Client: My target is an RNA polymerase sigma-70 factor from Bacteroidales, possibly just one domain: MEDKADFDFLFKEYYPQLYYYAFHLINNMEASKDIVSDAFEFIWANYAKIDKATAKSYLYVYVRNKSIDFLRHQNTHEQYVQIYSELTKSYVETEYQEQDERMIHISKAMEKLTPHTRHILEECYIQRKKYQEVAEELNISVSAVRKHIVKALQVIREECAKKS

The starting design is an 89-residue minibinder: MKEVIRALEDGLPEARKMIEVLKHTDEDEPFNAFLDLLPENMMLLIEVAQVKDPEARAKVDSLAKQFMEAGNEFLELDEKADARRKARQ

Co-folded model of the target and the binder:
Amino acid sequence: MEDKADFDFLFKEYYPQLYYYAFHLINNMEASKDIVSDAFEFIWANYAKIDKATAKSYLYVYVRNKSIDFLRHQNTHEQYVQIYSELTKSYVETEYQEQDERMIHISKAMEKLTPHTRHILEECYIQRKKYQEVAEELNISVSAVRKHIVKALQVIREECAKKS
Amino acid sequence: MKEVIRALEDGLPEARKMIEVLKHTDEDEPFNAFLDLLPENMMLLIEVAQVKDPEARAKVDSLAKQFMEAGNEFLELDEKADARRKARQ
């Protein structure tokens, strides 16, 4: 009974926030709902091992990891959008947007980047690797990694400034 | 819209302050810190990229140019710091 009440409180308190967090990452209403529902099922199945104080952190980590997994199985277009969202560290808590002209421009900009530059962005912002780690794996300097990122941002900004 | 332009105006001095720090270091951490700042400001420039008001448009164009210049200066400083690091290895 008390465990059920604690779970009901977590669900009501955090479901909307987790949904918009997932939607910000993957821009997919149905998938976001599924991921958040799965997160709460995971918490329920493991609730005896997780105290209430840390349940919020587990929910956010679970949702983030599943959102990244979802993007790995999506076409390249949505992966580019996710990379951009991570680059900007933007999170909109209010509402999601179904059609966003910025996303069209972002996809065009990502297509203009070399595969090498896109790979660097994926490693840094999807796989969450440090700049130094990516540099070592690719056998280039950290400065070269940073240069690819700055150049990519400039291409994205220039593309998004165009009238569509 | 006005709030975004104000945020950009506030962010530019911070970017310039960080550029001054970068002139005096070979350490990677300050360069990484600047790169953490730059994407946020580029996002804000994208949000206002299509503003139609002529006065607001002029401000946005000026800010974008100055952030692009800061990004270019960052790249130059980073290249020089990398060269100094390599010369010491």

How does it sit?

Consultant: The structures and binding outcomes here are all computed, not measured. Along the binder's second helix, L35, L38, P39, M42 and I46 cover the target stretch from R146 to C160. Its third helix adds F74 and L75 against target V150, while binder D28, N32 and D78 surround target R146.

Client: Binder F31 rests on target R146, and N32 hydrogen-bonds to that arginine and touches target Y131. How would you describe the impact of F31Y/N32E on binding?

Consultant: Negative, the predictions suggest. Y31 has no steady contact, E32 only grazes R146, and the binder shifts. Disturbed packing around the arginine may be responsible, through either substitution.

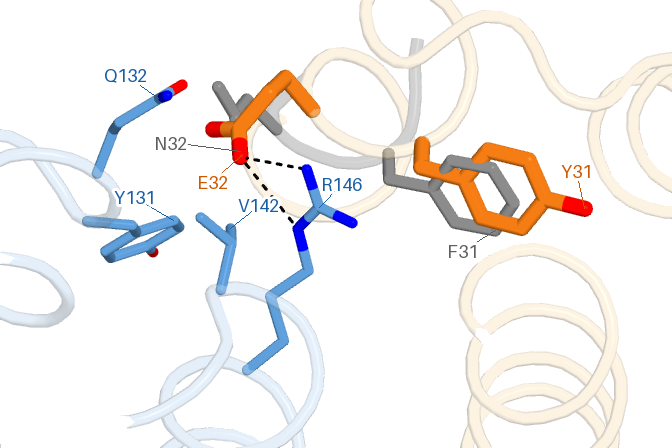
F31Y/N32E, with old side chains in gray, new ones in orange, and target residues including Y131 and R146 in blue. In every panel, a dashed line is a polar contact in that particular model; the description keeps to bonds found in a majority of the models.

Client: Binder E40 has no steady partner, while Q50 hydrogen-bonds to the target backbone at C160, A161 and K162. Following E40Y/Q50K, how does the mutant compare with the parent, our best design so far?

Consultant: It is predicted to bind worse. Y40 brushes target Y80, and K50 loses the backbone bonds. Placing a lysine beside target K162 and K163 may cause repulsion.

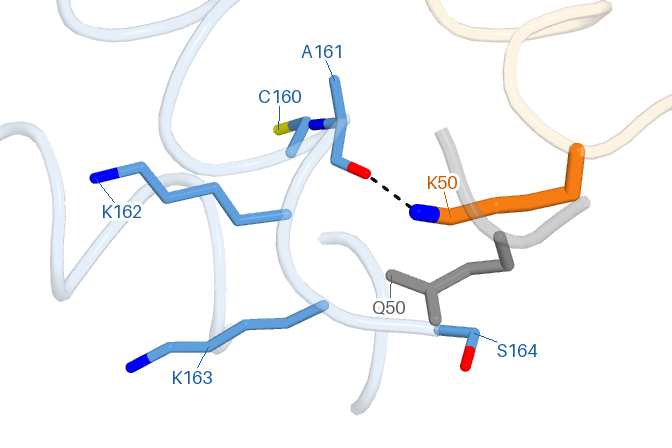
Q50K beside target C160, K162 and K163.

Client: Binder D28 forms a salt bridge with target R146. With D28E/Q50M, which also replaces that backbone-bonding glutamine, is binding tightened or loosened?

Consultant: Seemingly neither, as modelled. E28 keeps the bridge, and M50 lies against target R102 and H105, perhaps offsetting the lost bonds. The parent stays.

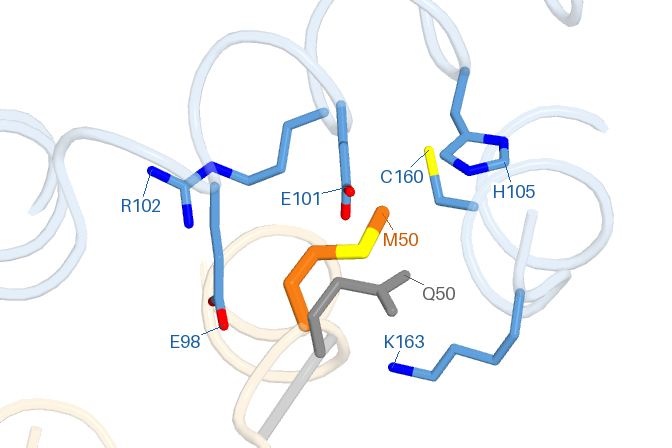
Q50M near target R102 and H105, with the old binder overlaid on the new pose.

Client: Binder L38 sits against target V150 and L153. What is the impact of D28N/L38Y, which also changes the aspartate bridging R146?

Consultant: Strongly positive in the predictions, and this becomes the parent. N28 hydrogen-bonds to R146, while Y38 stays on V150 and hydrogen-bonds to target Q154. Tyrosine plausibly suits this partly polar patch, though neither substitution is tested alone.

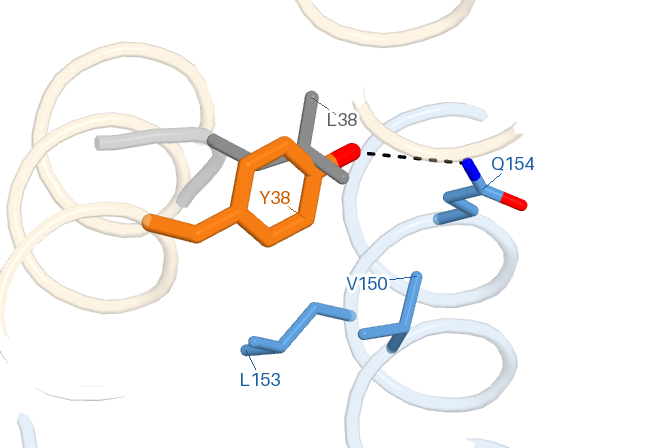
L38Y with target V150, L153 and Q154.

Client: Binder F74 covers target R146 and V150, and D82 touches target S143. How does F74L/D82S compare with the parent?

Consultant: Its predicted binding is far worse. No reliable pose emerges, so new contacts cannot be read. Losing the aromatic ring's packing is one possible cause.

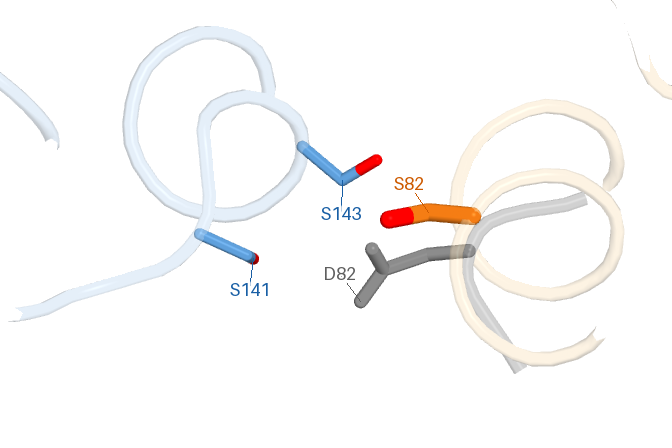
D82S near target S141 and S143, with the mutant overlaid on the parent's pose.

Client: Binder L45 hydrogen-bonds through its backbone to target R157, and D78 engages target S143 and R146. Does L45W/D78Q tighten or loosen binding?

Consultant: It loosens it greatly, by the look of the model. W45 leans on R157, Q78 trades the R146 salt bridge for a hydrogen bond, and binder Y38 loses its bond to target Q154. Added bulk, lost charge or both could be to blame.

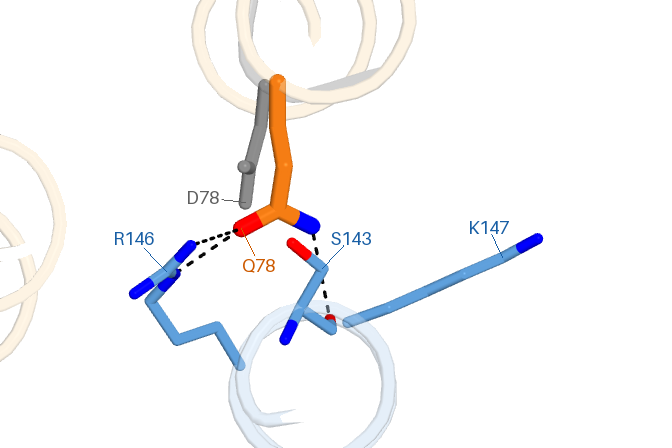
D78Q with target S143, R146 and K147, the old binder overlaid on the new pose.

Client: Binder L35 nestles against target Y131, R146 and I149, and A49 against target C160 and A161. How would you describe the effect of L35I/A49Y?

Consultant: Negative, as computed. I35 keeps the same partners, while Y49 reaches target H105 and nearby hydrogen bonds from binder L45 and Q50 disappear. The large ring may crowd the binder's loop.

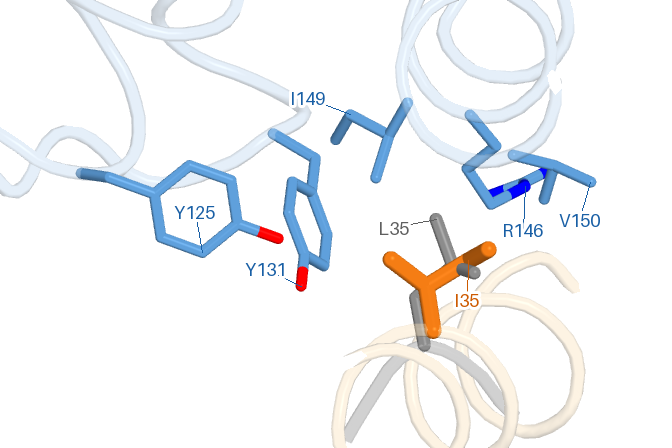
L35I among target Y131, R146 and I149.

Client: Binder P39 touches target L153, and E40 still lacks a partner. Following P39M/E40Y, how does binding compare?

Consultant: It is predicted to be better, making this the parent. M39 contacts target Y84, Y125 and L153, and Y40 lies on target Y80 and I83. The pair probably covers more hydrophobic surface, and removing proline may steady the helix.

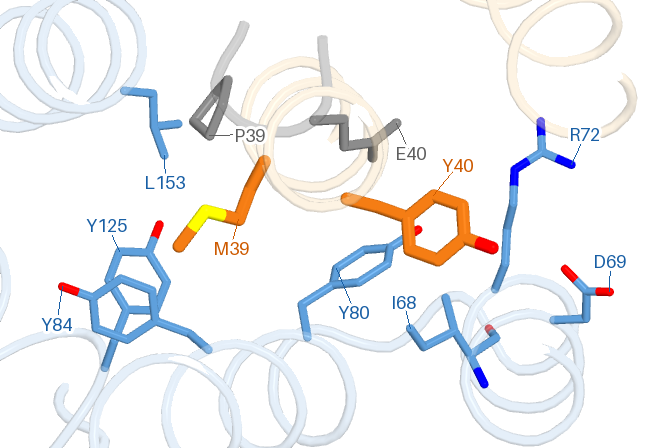
P39M/E40Y with target Y80, Y84, Y125 and L153.

Client: Binder D78 and D82 both touch target S143, and D78 also pairs with target R146. With D78E/D82G, is binding tightened or loosened?

Consultant: Neither, the model suggests, so the parent stays. E78 preserves the salt bridge and the S143 hydrogen bond, while G82 loses contact. The side chain at 82 looks dispensable, pointing suspicion at F74L in the earlier pair.

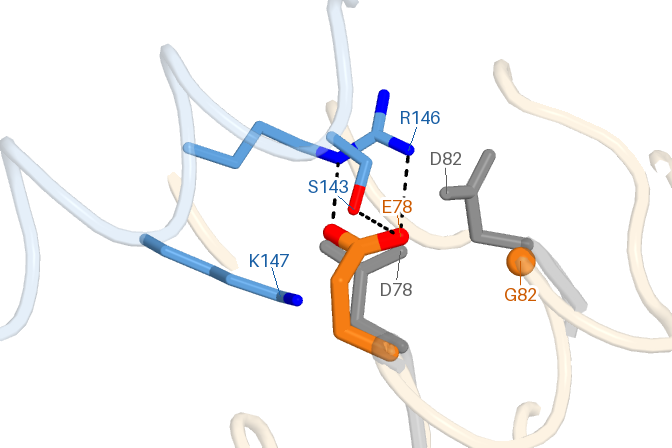
D78E/D82G near target S143, R146 and K147, the old binder overlaid on the new pose.

Client: Binder E14 forms a salt bridge with target R72, and V60 just skims target R157. What impact does E14D/V60D have?

Consultant: A strongly negative one is predicted, with no dependable pose. The shorter D14 might miss R72, or a charge replacing valine might disrupt the binder's own packing.

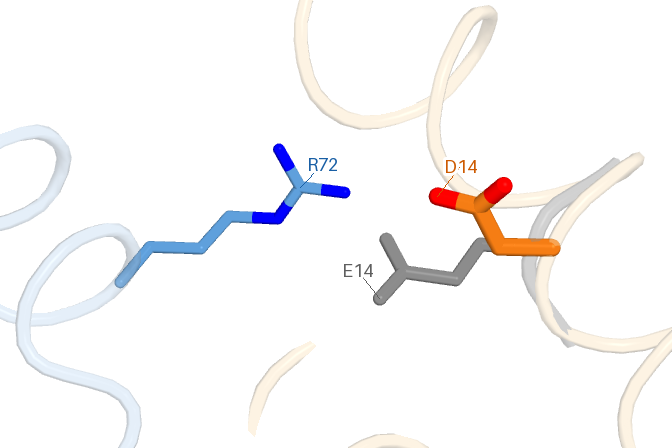
E14D and target R72, with the mutant overlaid on the parent's pose.

Client: Binder D36 hydrogen-bonds to target H77 and Y131, and L45's backbone to target R157. How does D36L/L45E compare with the parent?

Consultant: It is expected to bind far worse, and its placement is uncertain. Leucine cannot make aspartate's side-chain hydrogen bonds, and glutamate may be unwelcome at a hydrophobic position.

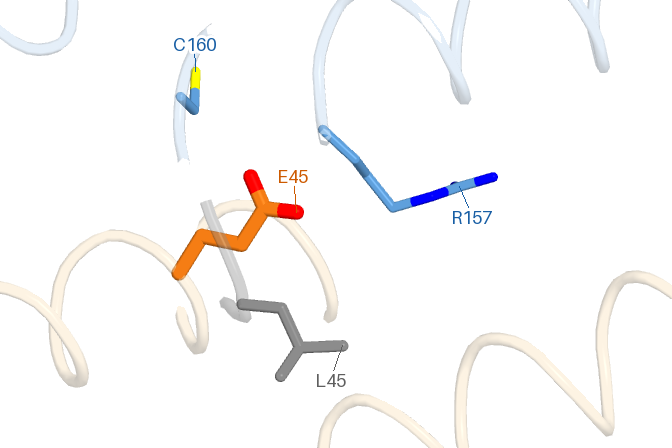
L45E with target R157 and C160.

Client: Binder Y40 lies on target Y80 and I83, while E69 has no steady contact. Does Y40P/E69D tighten or loosen binding?

Consultant: Seemingly neither, in the prediction, and the parent stays. P40 only brushes target Y80 and Y84, and D69 remains unengaged. Binder M39 gains target Y131 as the pose shifts, possibly compensating.

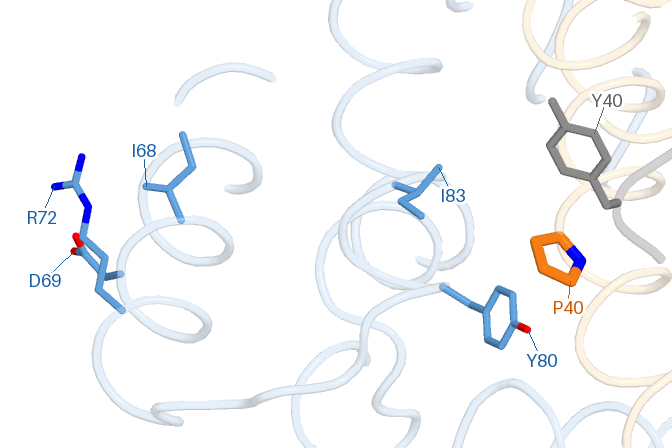
Y40P beside target Y80 and I83.

Client: Binder L35 contacts target Y131, R146 and I149, and I46 contacts target I156, R157 and C160. How would you describe the impact of L35M/I46A?

Consultant: Negligible, as computed, so it is not carried forward. M35 adds target V150, while A46 keeps only C160. A gain and a loss in packing may cancel.

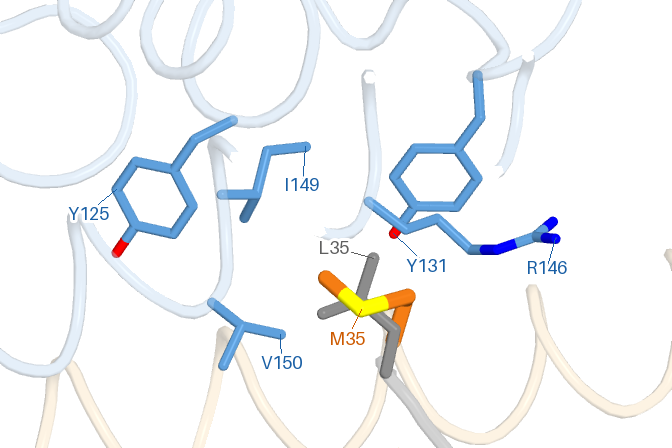
L35M among target Y131, R146, I149 and V150.

Client: Binder L44 has no steady target partner, and Q50 bonds to the backbone of target C160 and K162. Following L44E/Q50N, how does the mutant compare?

Consultant: It is predicted to bind comparably, leaving the parent in place. E44 grazes target R64, and N50 hardly reaches C160 and K162. The glutamine's bonds appear inessential.

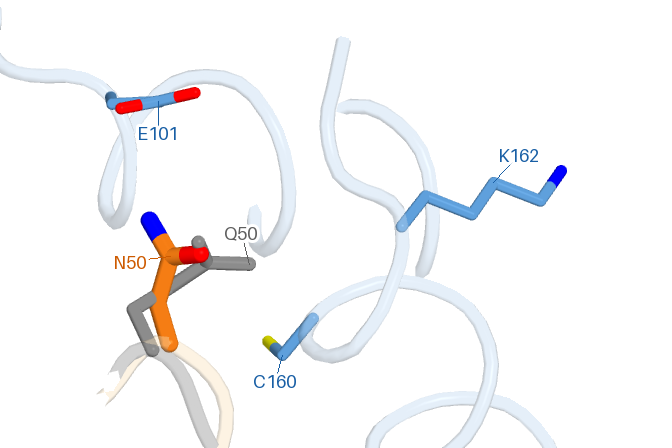
Q50N near target C160 and K162, the old binder overlaid on the new pose.

Client: Binder N28 hydrogen-bonds to target R146, and Y40 covers target Y80 and I83. With N28Q/Y40D, is binding tightened or loosened?

Consultant: Neither, by the look of the model, so the parent stands. Q28 keeps the bond, and D40 has no steady contact. Tyrosine again seems replaceable, hinting that M39 matters more in P39M/E40Y, though it is never isolated.

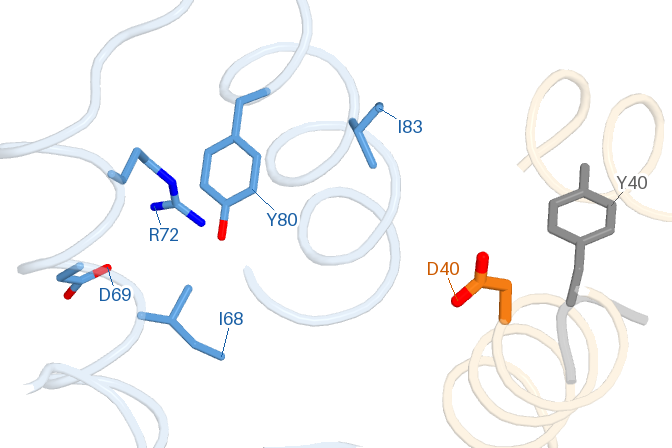
Y40D beside target Y80 and I83.

Client: What is the impact of L44A/L45K, changing the binder's unengaged leucine and the one whose backbone bonds to target R157?

Consultant: Strongly negative, according to the predictions. A44 makes no steady contact, K45 scarcely meets R157, and the binder's loop loses contacts with target C160, A161 and K162. A backbone bond needs no particular side chain, so leucine may instead help position the end of the helix.

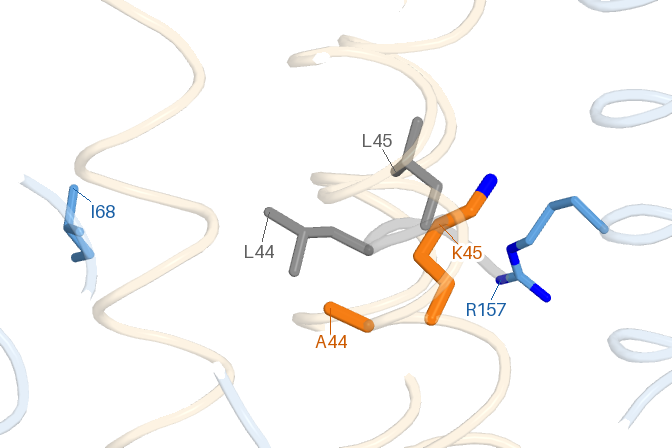
L44A/L45K with target I68 and R157.

Client: Binder N32 touches target Y131 and hydrogen-bonds to R146, while binder D82 touches target S143. How does N32D/D82E compare with the parent?

Consultant: Predicted binding is comparable, and the parent stays. D32 keeps Y131 and forms a salt bridge with R146, while E82 adds target S141. An acid can apparently fit at 32, so the F31Y/N32E setback may reflect glutamate's length or the tyrosine.

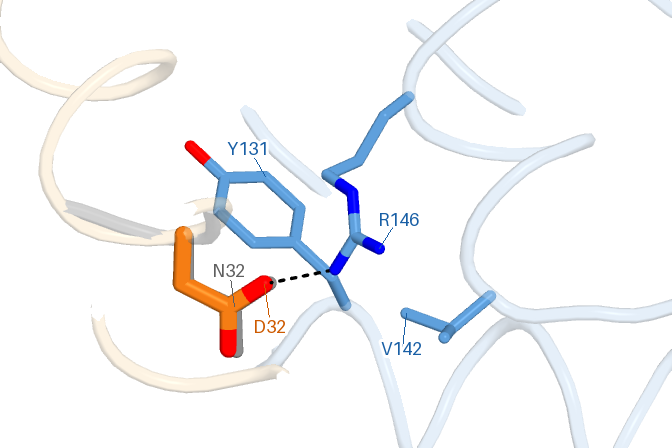
N32D near target Y131 and R146, the old binder overlaid on the new pose.

Client: Which design comes out best overall?

Consultant: The one carrying D28N/L38Y/P39M/E40Y, which has a confidently modelled interface and is predicted to bind far better than the start: MKEVIRALEDGLPEARKMIEVLKHTDENEPFNAFLDLYMYNMMLLIEVAQVKDPEARAKVDSLAKQFMEAGNEFLELDEKADARRKARQ

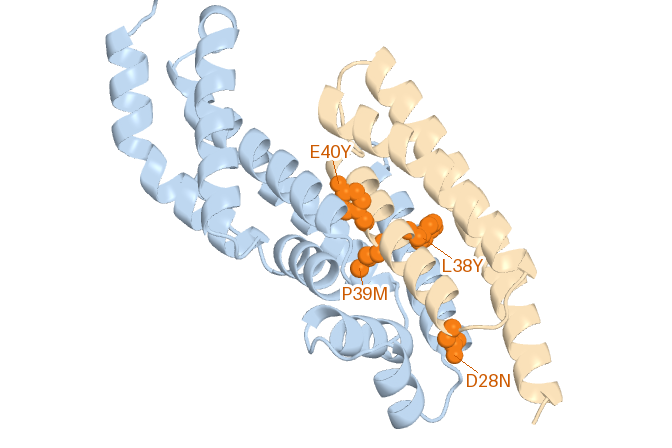
The final complex, with the target in pale blue, the binder in pale orange, and side chains differing from the start as orange spheres.

Client: What does this target want from a binder?

Consultant: The predictions favor a hydrophobic helical face with polar edges, although paired substitutions make single assignments tentative. At the center, they favor binder Y38, packing on target V150 and L153 while bonding to Q154, and a long nonpolar M39 reaching target Y84 and Y125. Around target R146, they favor phenylalanines at binder 31 and 74, leucine or methionine at 35, an amide or acid at 28, a short one at 32, and an acid at 78. Binder positions 40, 50 and 82 tolerate more variety.

They also favor keeping binder E14, D36, L45 and V60. Every mutant placing a charge or tryptophan at 45 is predicted to bind far worse. A bulky ring at binder 49, or a lysine at 50 beside the target's own lysines, also looks best avoided.